# Reading a Nanobody Interface on a DUF2538 Protein, One Substitution at a Time

One lysine on a target helix draws three neighbouring residues of the binder at once: a leucine lies against it, a glutamate hydrogen-bonds to it through its backbone, and a tyrosine covers it. The target is a DUF2538 domain-containing protein from Staphylococcaceae, and the binder is a nanobody, a single antibody domain that makes contact mainly through three loops, CDR1, CDR2 and CDR3.

Target sequence: MRKSYDKVTNIHEMMDNLEELIKNSNQPKIENEYFYLNHEHKELYLSLRSYFSESENNPSVDAACYITAIPEIYEVVNIFDHIFPLDWINHNGKLSDEFKKLRPHMQYIALAAAEASNIKFNTRPALSLGMDYWNIEQLKVFWQYTIIRRKNAM

Starting nanobody sequence: QVQLVETGGGLVQAGGSLRLSCAASGSLSSIIYMGWFRQAPGKEREFVATIQVGIDLEYYADSVKGRFTISRDNGKNMVYLQMHSLKPEDTAIYYCAADSGGSEYDADYYDYWGQGTQVTVSS

The two are predicted to dock like this:
Amino acid sequence: MRKSYDKVTNIHEMMDNLEELIKNSNQPKIENEYFYLNHEHKELYLSLRSYFSESENNPSVDAACYITAIPEIYEVVNIFDHIFPLDWINHNGKLSDEFKKLRPHMQYIALAAAEASNIKFNTRPALSLGMDYWNIEQLKVFWQYTIIRRKNAM
Amino acid sequence: QVQLVETGGGLVQAGGSLRLSCAASGSLSSIIYMGWFRQAPGKEREFVATIQVGIDLEYYADSVKGRFTISRDNGKNMVYLQMHSLKPEDTAIYYCAADSGGSEYDADYYDYWGQGTQVTVSS
Repeated sequence: MRKSYDKVTNIHEMMDNLEELIKNSNQPKIENEYFYLNHEHKELYLSLRSYFSESENNPSVDAACYITAIPEIYEVVNIFDHIFPLDWINHNGKLSDEFKKLRPHMQYIALAAAEASNIKFNTRPALSLGMDYWNIEQLKVFWQYTIIRRKNAM
Repeated sequence: QVQLVETGGGLVQAGGSLRLSCAASGSLSSIIYMGWFRQAPGKEREFVATIQVGIDLEYYADSVKGRFTISRDNGKNMVYLQMHSLKPEDTAIYYCAADSGGSEYDADYYDYWGQGTQVTVSS
């Protein structure tokens, strides 16, 4: 294990180049190097960021855009009815009909992000549910969410 | 390995009510859905209702929505199907089923099944 670079796992190959991105000081947009499920996810994320202009200076709003921009999620949500990009998960204190349309792995991703933003329900913790269920691609999505959520700490 | 045991079936007049129970035992930690399917003579097994363990979301077939209620008892690994306003077309063998992933309504994704309990609704 490398002392100062120990990311602890092999899952960081896709993220190995974040340090290389920093050395490219003339690169203006780190979001071009984020992990995305596909090109549509990236396009929707950038679109939602431009709509939720607070996202530029608010990591919580930015990271919420990244999750709601997942194409499977975006397809079932009318995001423009909401002030915060994850507000669609809550309908009158209960999990919404939109949330109910999602498959479990997407439900757990969205719910974990909502919990991190203090949108809470009387459920088992979604991170605990996700850790027992997510495959590698889904772990990369959640990990990228956490990186964006903490972007000002970097 | 998961074992499922249904109880509560029987004969009831149209408009009546029944409550089915399913006791689950074994290695339950991987179960995402616990629910009910039914099969009438000469027909394919069809989805009735299921509950998503952990977050307790309830899913219903359109034919039973508003008449049937699924619920779960966390402490006892029990799932219940409360049936009201029963109709002769509800007559079937009702199976408890458990799913470790896949689809909430597609029987092909349910890995574990009970032996079934007969519900007969007389007209």

Residues are counted sequentially along each chain, not by an antibody numbering scheme. The lysine is target Lys100. Around it lie greasy target residues (Leu95, Phe99, Leu111, Leu129), polar or aromatic ones (Gln107, Tyr108, Tyr133), Pro104, and the positively charged Arg103 and Arg124. In the starting model, CDR2 does most of the work, while Ile32 and Tyr33 of CDR1 rest on target Tyr133 and Pro104.

Structures and outcomes here are all computed: each complex is modelled, and its interface is then scored, with nothing measured in a laboratory. Each trial changes the current lead, which is replaced only when a variant is predicted to do better.

## Trial 1: V53N

Val53 sits in CDR2, at the fringe of the interface, with only a glancing approach to target Tyr108. The substitution swaps a small greasy side chain for a polar amide.

With V53N, the predicted hold of the binder on the target is essentially unchanged, so the current lead stays as it is. Asn53 comes near target Tyr108 and Leu129 but settles firmly against neither. A position with so little contact probably has little to lose or gain.

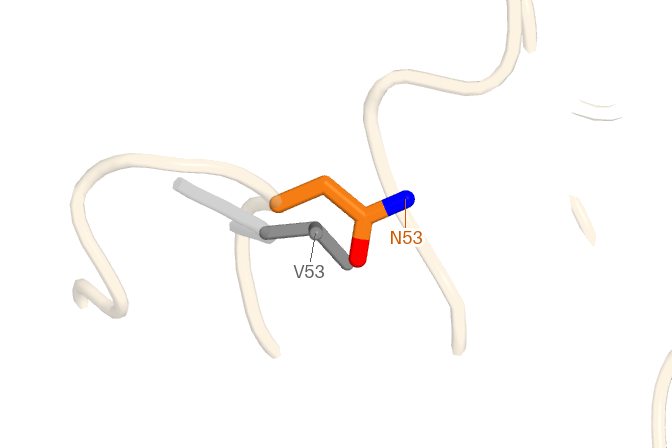
Close-up of V53N, with the old side chain in gray and the new one in orange; no target residue is close enough to be drawn. The close-ups each come from a single predicted structure, whose polar contacts are dashed; the text counts only contacts that most of the models share.

## Trial 2: G54N

Gly54, also in CDR2, has no side chain. Its backbone hydrogen-bonds to the backbone of target Arg124. Asparagine adds an amide that could reach further.

Under G54N, predicted affinity for the target goes down, and the substitution is not kept. Yet Asn54 hydrogen-bonds to target Arg124 and lies against Leu129, in place of the backbone-to-backbone link. These contacts look reasonable on paper and do not explain the loss.

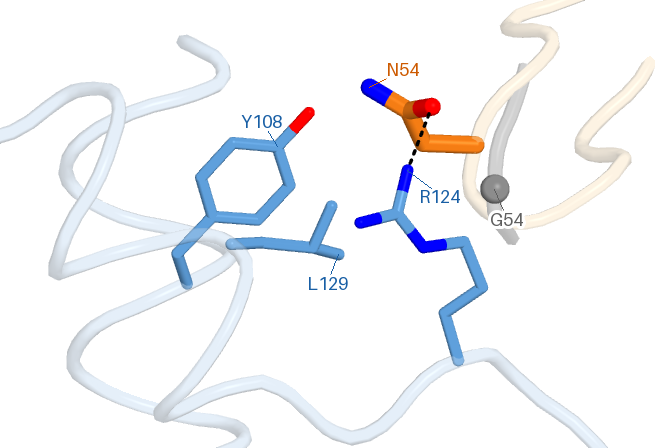
Close-up of G54N beside target residues Tyr108, Arg124 and Leu129.

## Trial 3: Y59I

Tyr59, at the far end of CDR2, covers target Lys100 and hydrogen-bonds to Gln107. Isoleucine is greasy and has neither ring nor hydroxyl.

With Y59I in place, the binder is predicted to underperform the current lead, and Tyr59 remains. The model does not settle the position of Ile59, so its contacts cannot be read. The loss of the hydroxyl, and with it the means to hydrogen-bond to Gln107, is a likely part of the cost.

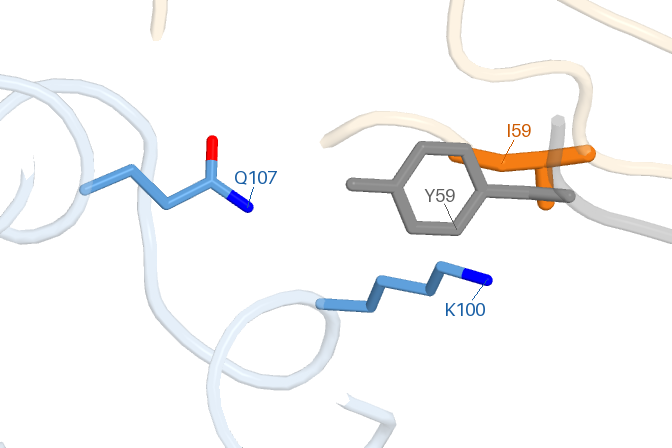
Close-up of Y59I beside target residues Lys100 and Gln107.

## Trial 4: I55L

Ile55, in the middle of CDR2, touches only target Thr123. Leucine has the same atoms and the same greasy character, but its side chain branches one carbon further out.

With I55L in place, the target is predicted to be engaged better than by the current lead. The substitution is carried forward, and every later trial builds on Leu55. The new side chain keeps Thr123 and adds target Phe99, Tyr108, Leu111 and Leu129. Elsewhere, Tyr59 gains a hydrogen bond to the backbone of Lys100, while Gly54 loses its backbone link to Arg124 and Leu57 loses Leu95. The likely reason for the gain is the greater greasy contact around Leu55.

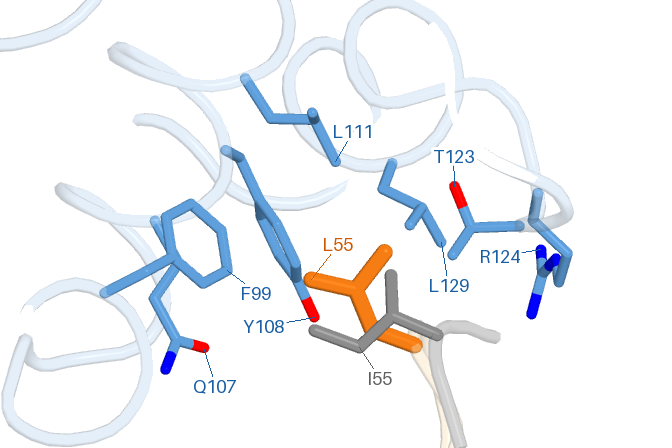
Close-up of I55L beside target residues Phe99, Gln107, Tyr108, Leu111, Thr123, Arg124 and Leu129.

## Trial 5: L57Y

Leu57, in CDR2, lies against target Phe99 and Lys100. Tyrosine is larger and carries a polar hydroxyl.

The L57Y variant is predicted to engage the target far less strongly than the current lead does, so Leu57 stays. The model gives no dependable placement for Tyr57. Its extra bulk may not suit a spot that leucine fills, though the contacts cannot confirm this.

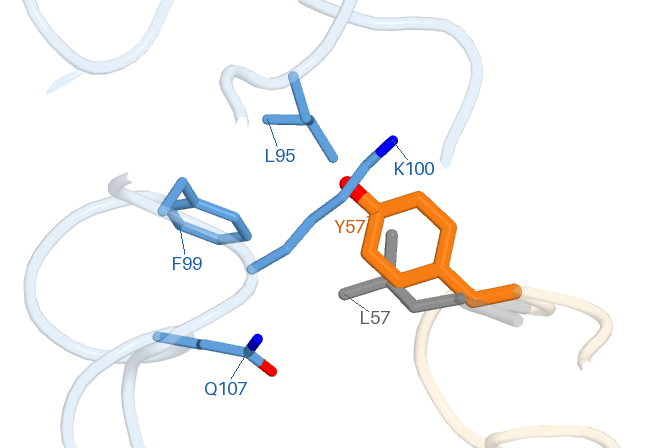
Close-up of L57Y beside target residues Leu95, Phe99, Lys100 and Gln107.

## Trial 6: Q52V

Gln52, at the start of the CDR2 contact region, hydrogen-bonds to target Gln107 and Tyr108. Valine is shorter and has no polar group in its side chain.

Q52V seems to hurt binding badly in the prediction, and Gln52 is retained. Val52 stays near the same two target residues but makes no hydrogen bond to either. Several greasy contacts appear nearby: Ile32 meets Tyr108, Leu55 meets Gln107, and Leu57 meets Leu95, though Leu55 loses Leu111. These do not make up the difference, probably because two polar target groups lose their partner.

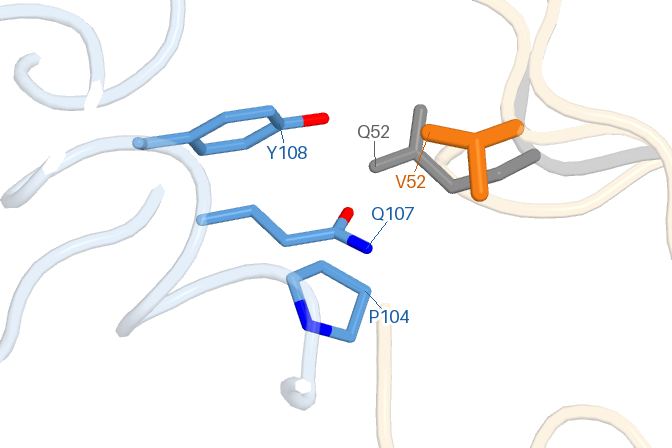
Close-up of Q52V beside target residues Pro104, Gln107 and Tyr108.

## Trial 7: G54Q

In the current lead, Gly54 sits close to target Tyr108, Arg124 and Leu129 without a firm contact. Glutamine offers the same amide as asparagine on a longer arm.

With G54Q, the predicted hold on the target is about the same, and glycine stays. Gln54 hydrogen-bonds to target Arg124 and rests on Leu129, and Leu57 regains Leu95. Why these additions bring no predicted benefit is not clear from the contacts.

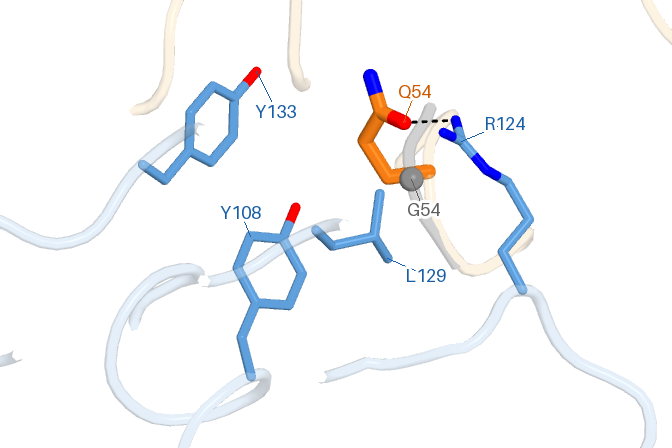
Close-up of G54Q beside target residues Tyr108, Arg124, Leu129 and Tyr133.

## Trial 8: G54Y + L55F

Two neighbours change together. Gly54 has only loose contacts, whereas Leu55 fills a greasy area formed by target Phe99, Tyr108, Leu111, Thr123 and Leu129. Both replacements are large and aromatic.

Under G54Y + L55F, predicted affinity for the target drops by a large margin, and neither substitution is kept. Neither new side chain has a trustworthy position in the model. Two added rings may be too bulky side by side, but the trial cannot say which one does the harm.

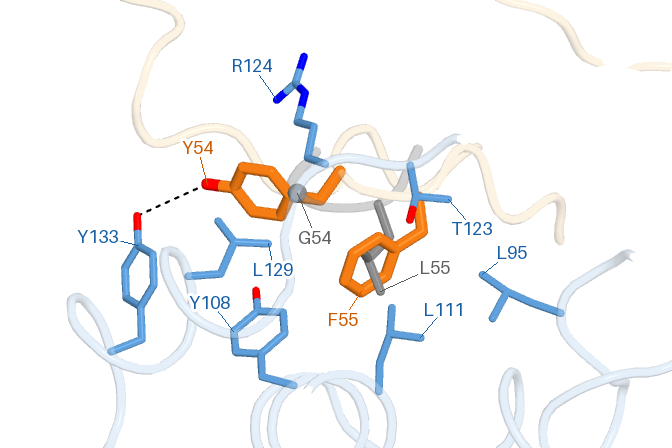
Close-up of L55F and G54Y beside target residues Leu95, Tyr108, Leu111, Thr123, Arg124, Leu129 and Tyr133.

## Trial 9: L57F + G101S

Leu57 again lies on target Phe99 and Lys100. Gly101, in CDR3, comes close to target Pro104 and Tyr133. Phenylalanine brings a ring without tyrosine's hydroxyl, and serine adds a small polar group.

With L57F + G101S in place, the binder is predicted to underperform the current lead by far, so both original residues remain. Neither replacement is placed reliably. The result is in keeping with the poor showing of Tyr57, and bulk at position 57 may again be the problem, but the part played by Ser101 is unknown.

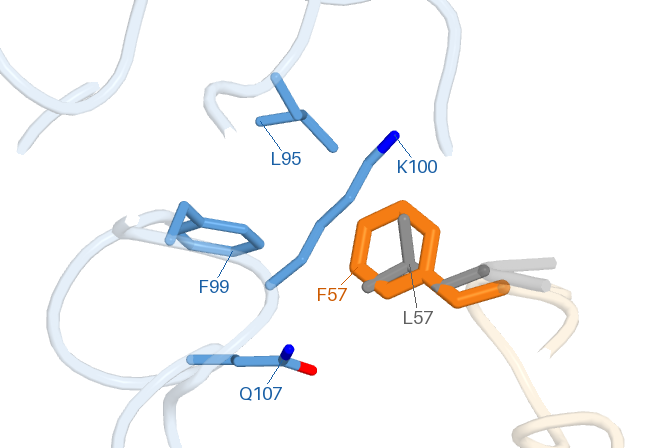
Close-up of L57F beside target residues Leu95, Phe99, Lys100 and Gln107.

## Trial 10: Y33L + G101W

Tyr33, in CDR1, lays its ring on target Pro104. Gly101 lies near Pro104 and Tyr133. The pair removes one aromatic side chain and introduces another nearby.

With Y33L + G101W in place, the target is predicted to be engaged worse than by the current lead, and neither substitution is carried forward. Neither Leu33 nor Trp101 holds a steady contact with the target. Binder Arg72 also ends up near target Arg124, where like charges repel. The lost contact with Pro104 is a plausible cause, though the two substitutions are not separated.

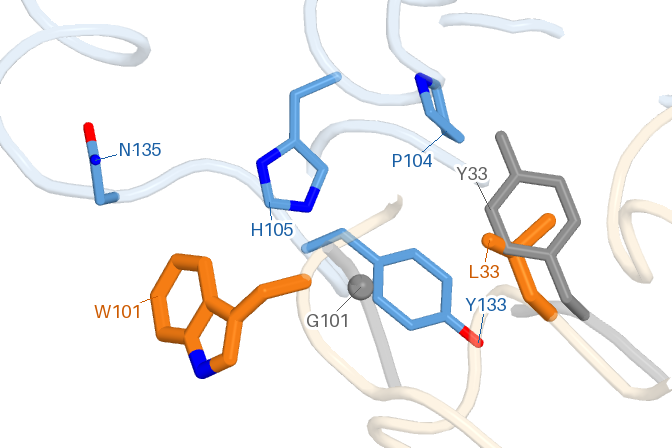
Close-up of G101W and Y33L beside target residues Pro104, His105, Tyr133 and Asn135.

## Trial 11: G54N + S103Y

Asparagine returns at position 54, now alongside Leu55, where Gly54 has only loose contacts. Ser103, in CDR3, has no steady contact with the target, and tyrosine gives it a long aromatic side chain.

The G54N + S103Y variant is predicted to engage the target more strongly than the current lead does. Both substitutions are carried forward. Asn54 hydrogen-bonds to target Tyr108 and Arg124 and rests on Leu129, Tyr103 lies against Arg103, and Leu57 regains Leu95. The added contacts at both sites probably help, but the credit cannot be divided between them.

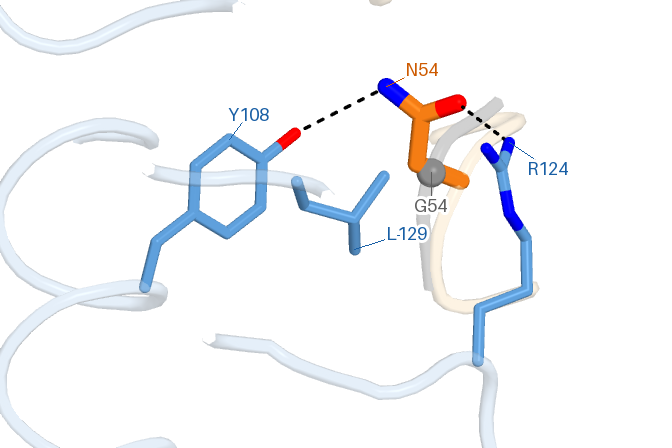
Close-up of G54N beside target residues Tyr108, Arg124 and Leu129.

## Trial 12: N54D + L57I

Asn54 now bonds to target Tyr108 and Arg124 and touches Leu129, while Leu57 lies on Leu95, Phe99 and Lys100. Aspartate brings a negative charge, and isoleucine moves leucine's branch closer to the backbone.

N54D + L57I seems to hurt binding severely in the prediction, and the current lead keeps Asn54 and Leu57. Asp54 does form a salt bridge with target Arg124, and it keeps Tyr108 and Leu129. Ile57, however, retains only Lys100. Leu55 loses Leu111 and Leu129, and the backbone of Glu58 loses its hydrogen bond to Lys100. The shrinking greasy contact is the likelier cause, although the pair is tested only together.

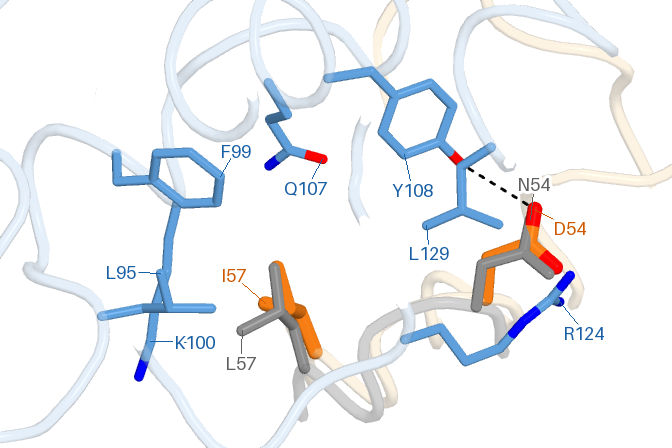
Close-up of L57I and N54D beside target residues Leu95, Phe99, Lys100, Gln107, Tyr108, Arg124 and Leu129.

## Trial 13: Y33L + G102D

Tyr33 still covers target Pro104, and Gly102 of CDR3 lies close to the same proline. Leucine removes the ring, and aspartate places a negative charge near target Arg103.

With Y33L + G102D, the predicted hold of the binder loosens, and both substitutions are dropped. Asp102 forms a salt bridge with target Arg103 and touches His105, and the backbone of Ser29 gains a hydrogen bond to Tyr133. Leu33 has no steady contact, and Leu57 loses Leu95. The new charge pair apparently does not repay what is lost, which may include the ring on Pro104.

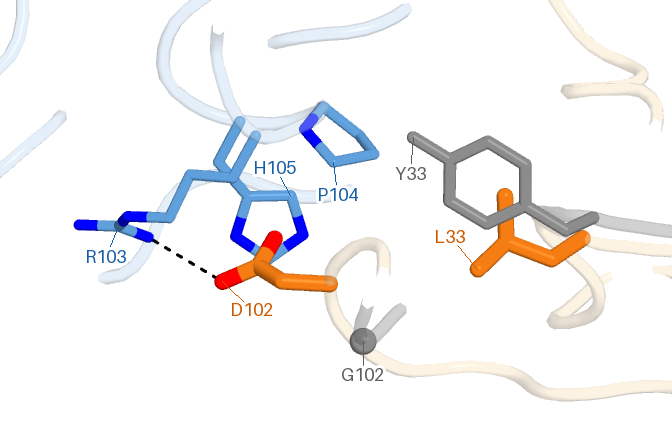
Close-up of G102D and Y33L beside target residues Arg103, Pro104 and His105.

## Trial 14: Y103W

Tyr103 lies against target Arg103. Tryptophan is larger but also aromatic.

Under Y103W, predicted affinity for the target holds steady, and Tyr103 stays. Trp103 makes the same contact with Arg103. Either flat ring can probably lie against the arginine, so the exchange changes little.

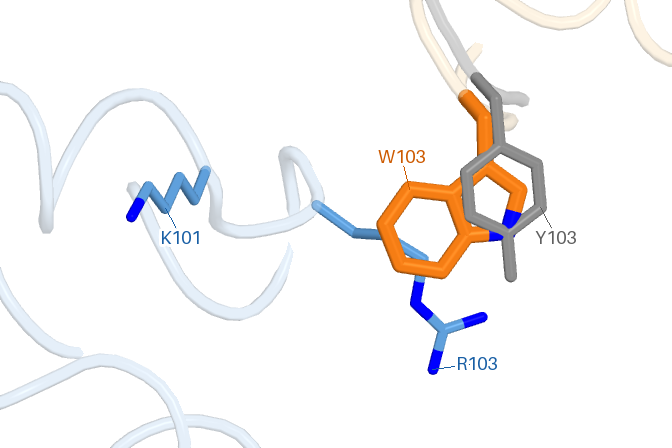
Close-up of Y103W beside target residues Lys101 and Arg103.

## Trial 15: Y33I

Tyr33, resting on target Pro104, is now changed alone. Isoleucine is greasy but smaller and not aromatic.

With Y33I in place, the binder is predicted to fall far short of the current lead, and Tyr33 is kept. Ile33 has no steady contact with the target. An aromatic ring offers proline a broad, flat face that a branched aliphatic chain lacks, which probably accounts for at least part of the loss.

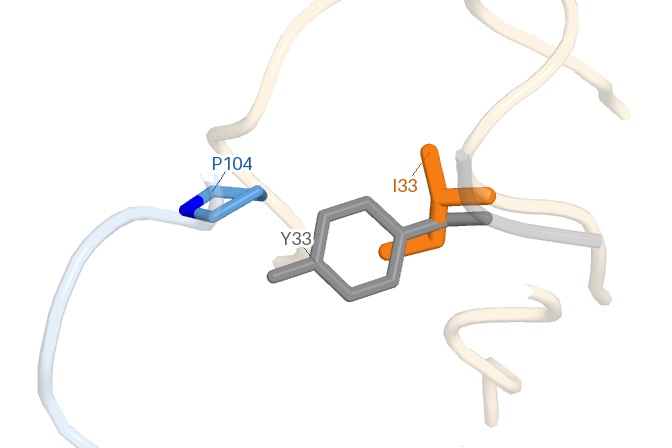
Close-up of Y33I beside target residue Pro104.

## Trial 16: I32W + Y59W

Ile32, in CDR1, touches target Pro104 and Tyr133. Tyr59 covers Lys100 and hydrogen-bonds to both its backbone and Gln107. Both positions receive tryptophan.

With I32W + Y59W in place, the target is predicted to be engaged far worse than by the current lead, and neither substitution is kept. Trp32 holds its old contacts and adds Tyr108, and the backbone of Ser29 gains a hydrogen bond to Tyr133. Trp59 still covers Lys100 but makes neither hydrogen bond. The missing tyrosine hydroxyl is a likely contributor, though the effect of Trp32 is not isolated.

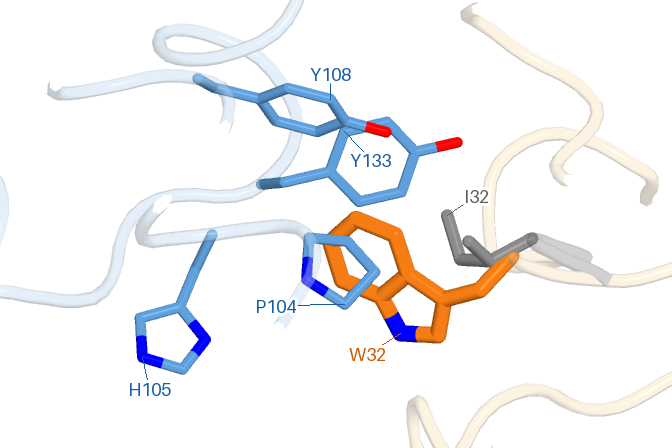
Close-up of I32W beside target residues Pro104, His105, Tyr108 and Tyr133.

## The best design

The overall best is the variant from Trial 11, which differs from the start by I55L, G54N and S103Y. It is predicted to bind far better than the starting nanobody, with moderate confidence in its modelled interface.

Final nanobody sequence: QVQLVETGGGLVQAGGSLRLSCAASGSLSSIIYMGWFRQAPGKEREFVATIQVNLDLEYYADSVKGRFTISRDNGKNMVYLQMHSLKPEDTAIYYCAADSGGYEYDADYYDYWGQGTQVTVSS

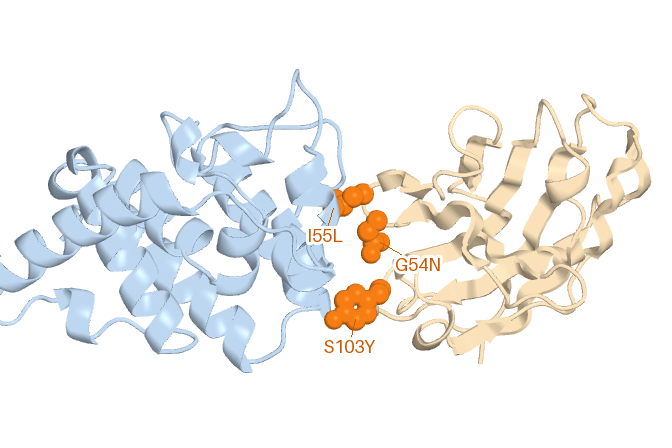
The whole final complex, with the target in pale blue, the binder in pale orange and the side chains that differ from the start as orange spheres.

## What this target wants from a binder

The predictions favor a CDR2 that combines greasy contact with well-placed polar groups. At position 55, leucine reaches the area around target Phe99, Tyr108, Leu111 and Leu129 better than isoleucine does. At position 57, leucine is also favored: tyrosine alone does far worse, and phenylalanine and isoleucine fail in pairs.

Polar partners matter beside this greasy surface. Gln52 serves target Gln107 and Tyr108, and valine there is costly. Tyr59 both covers Lys100 and hydrogen-bonds; isoleucine does worse, as does tryptophan in a pair.

In CDR1, the predictions favor an aromatic Tyr33 against target Pro104. Isoleucine alone is far worse, and leucine does not rescue either pair that contains it. In CDR3, tyrosine and tryptophan at position 103 are about equal against target Arg103.

Position 54 depends on its surroundings. Asparagine is worse in the starting design but belongs to a winning pair once Leu55 is present, while glutamine makes little difference. New contacts alone are therefore a poor guide: even a salt bridge to Arg103 or Arg124 appears in variants predicted to be weaker. The safer course is to avoid trading away Gln52, Tyr33, Leu57 or Tyr59 for an added charge or a larger ring.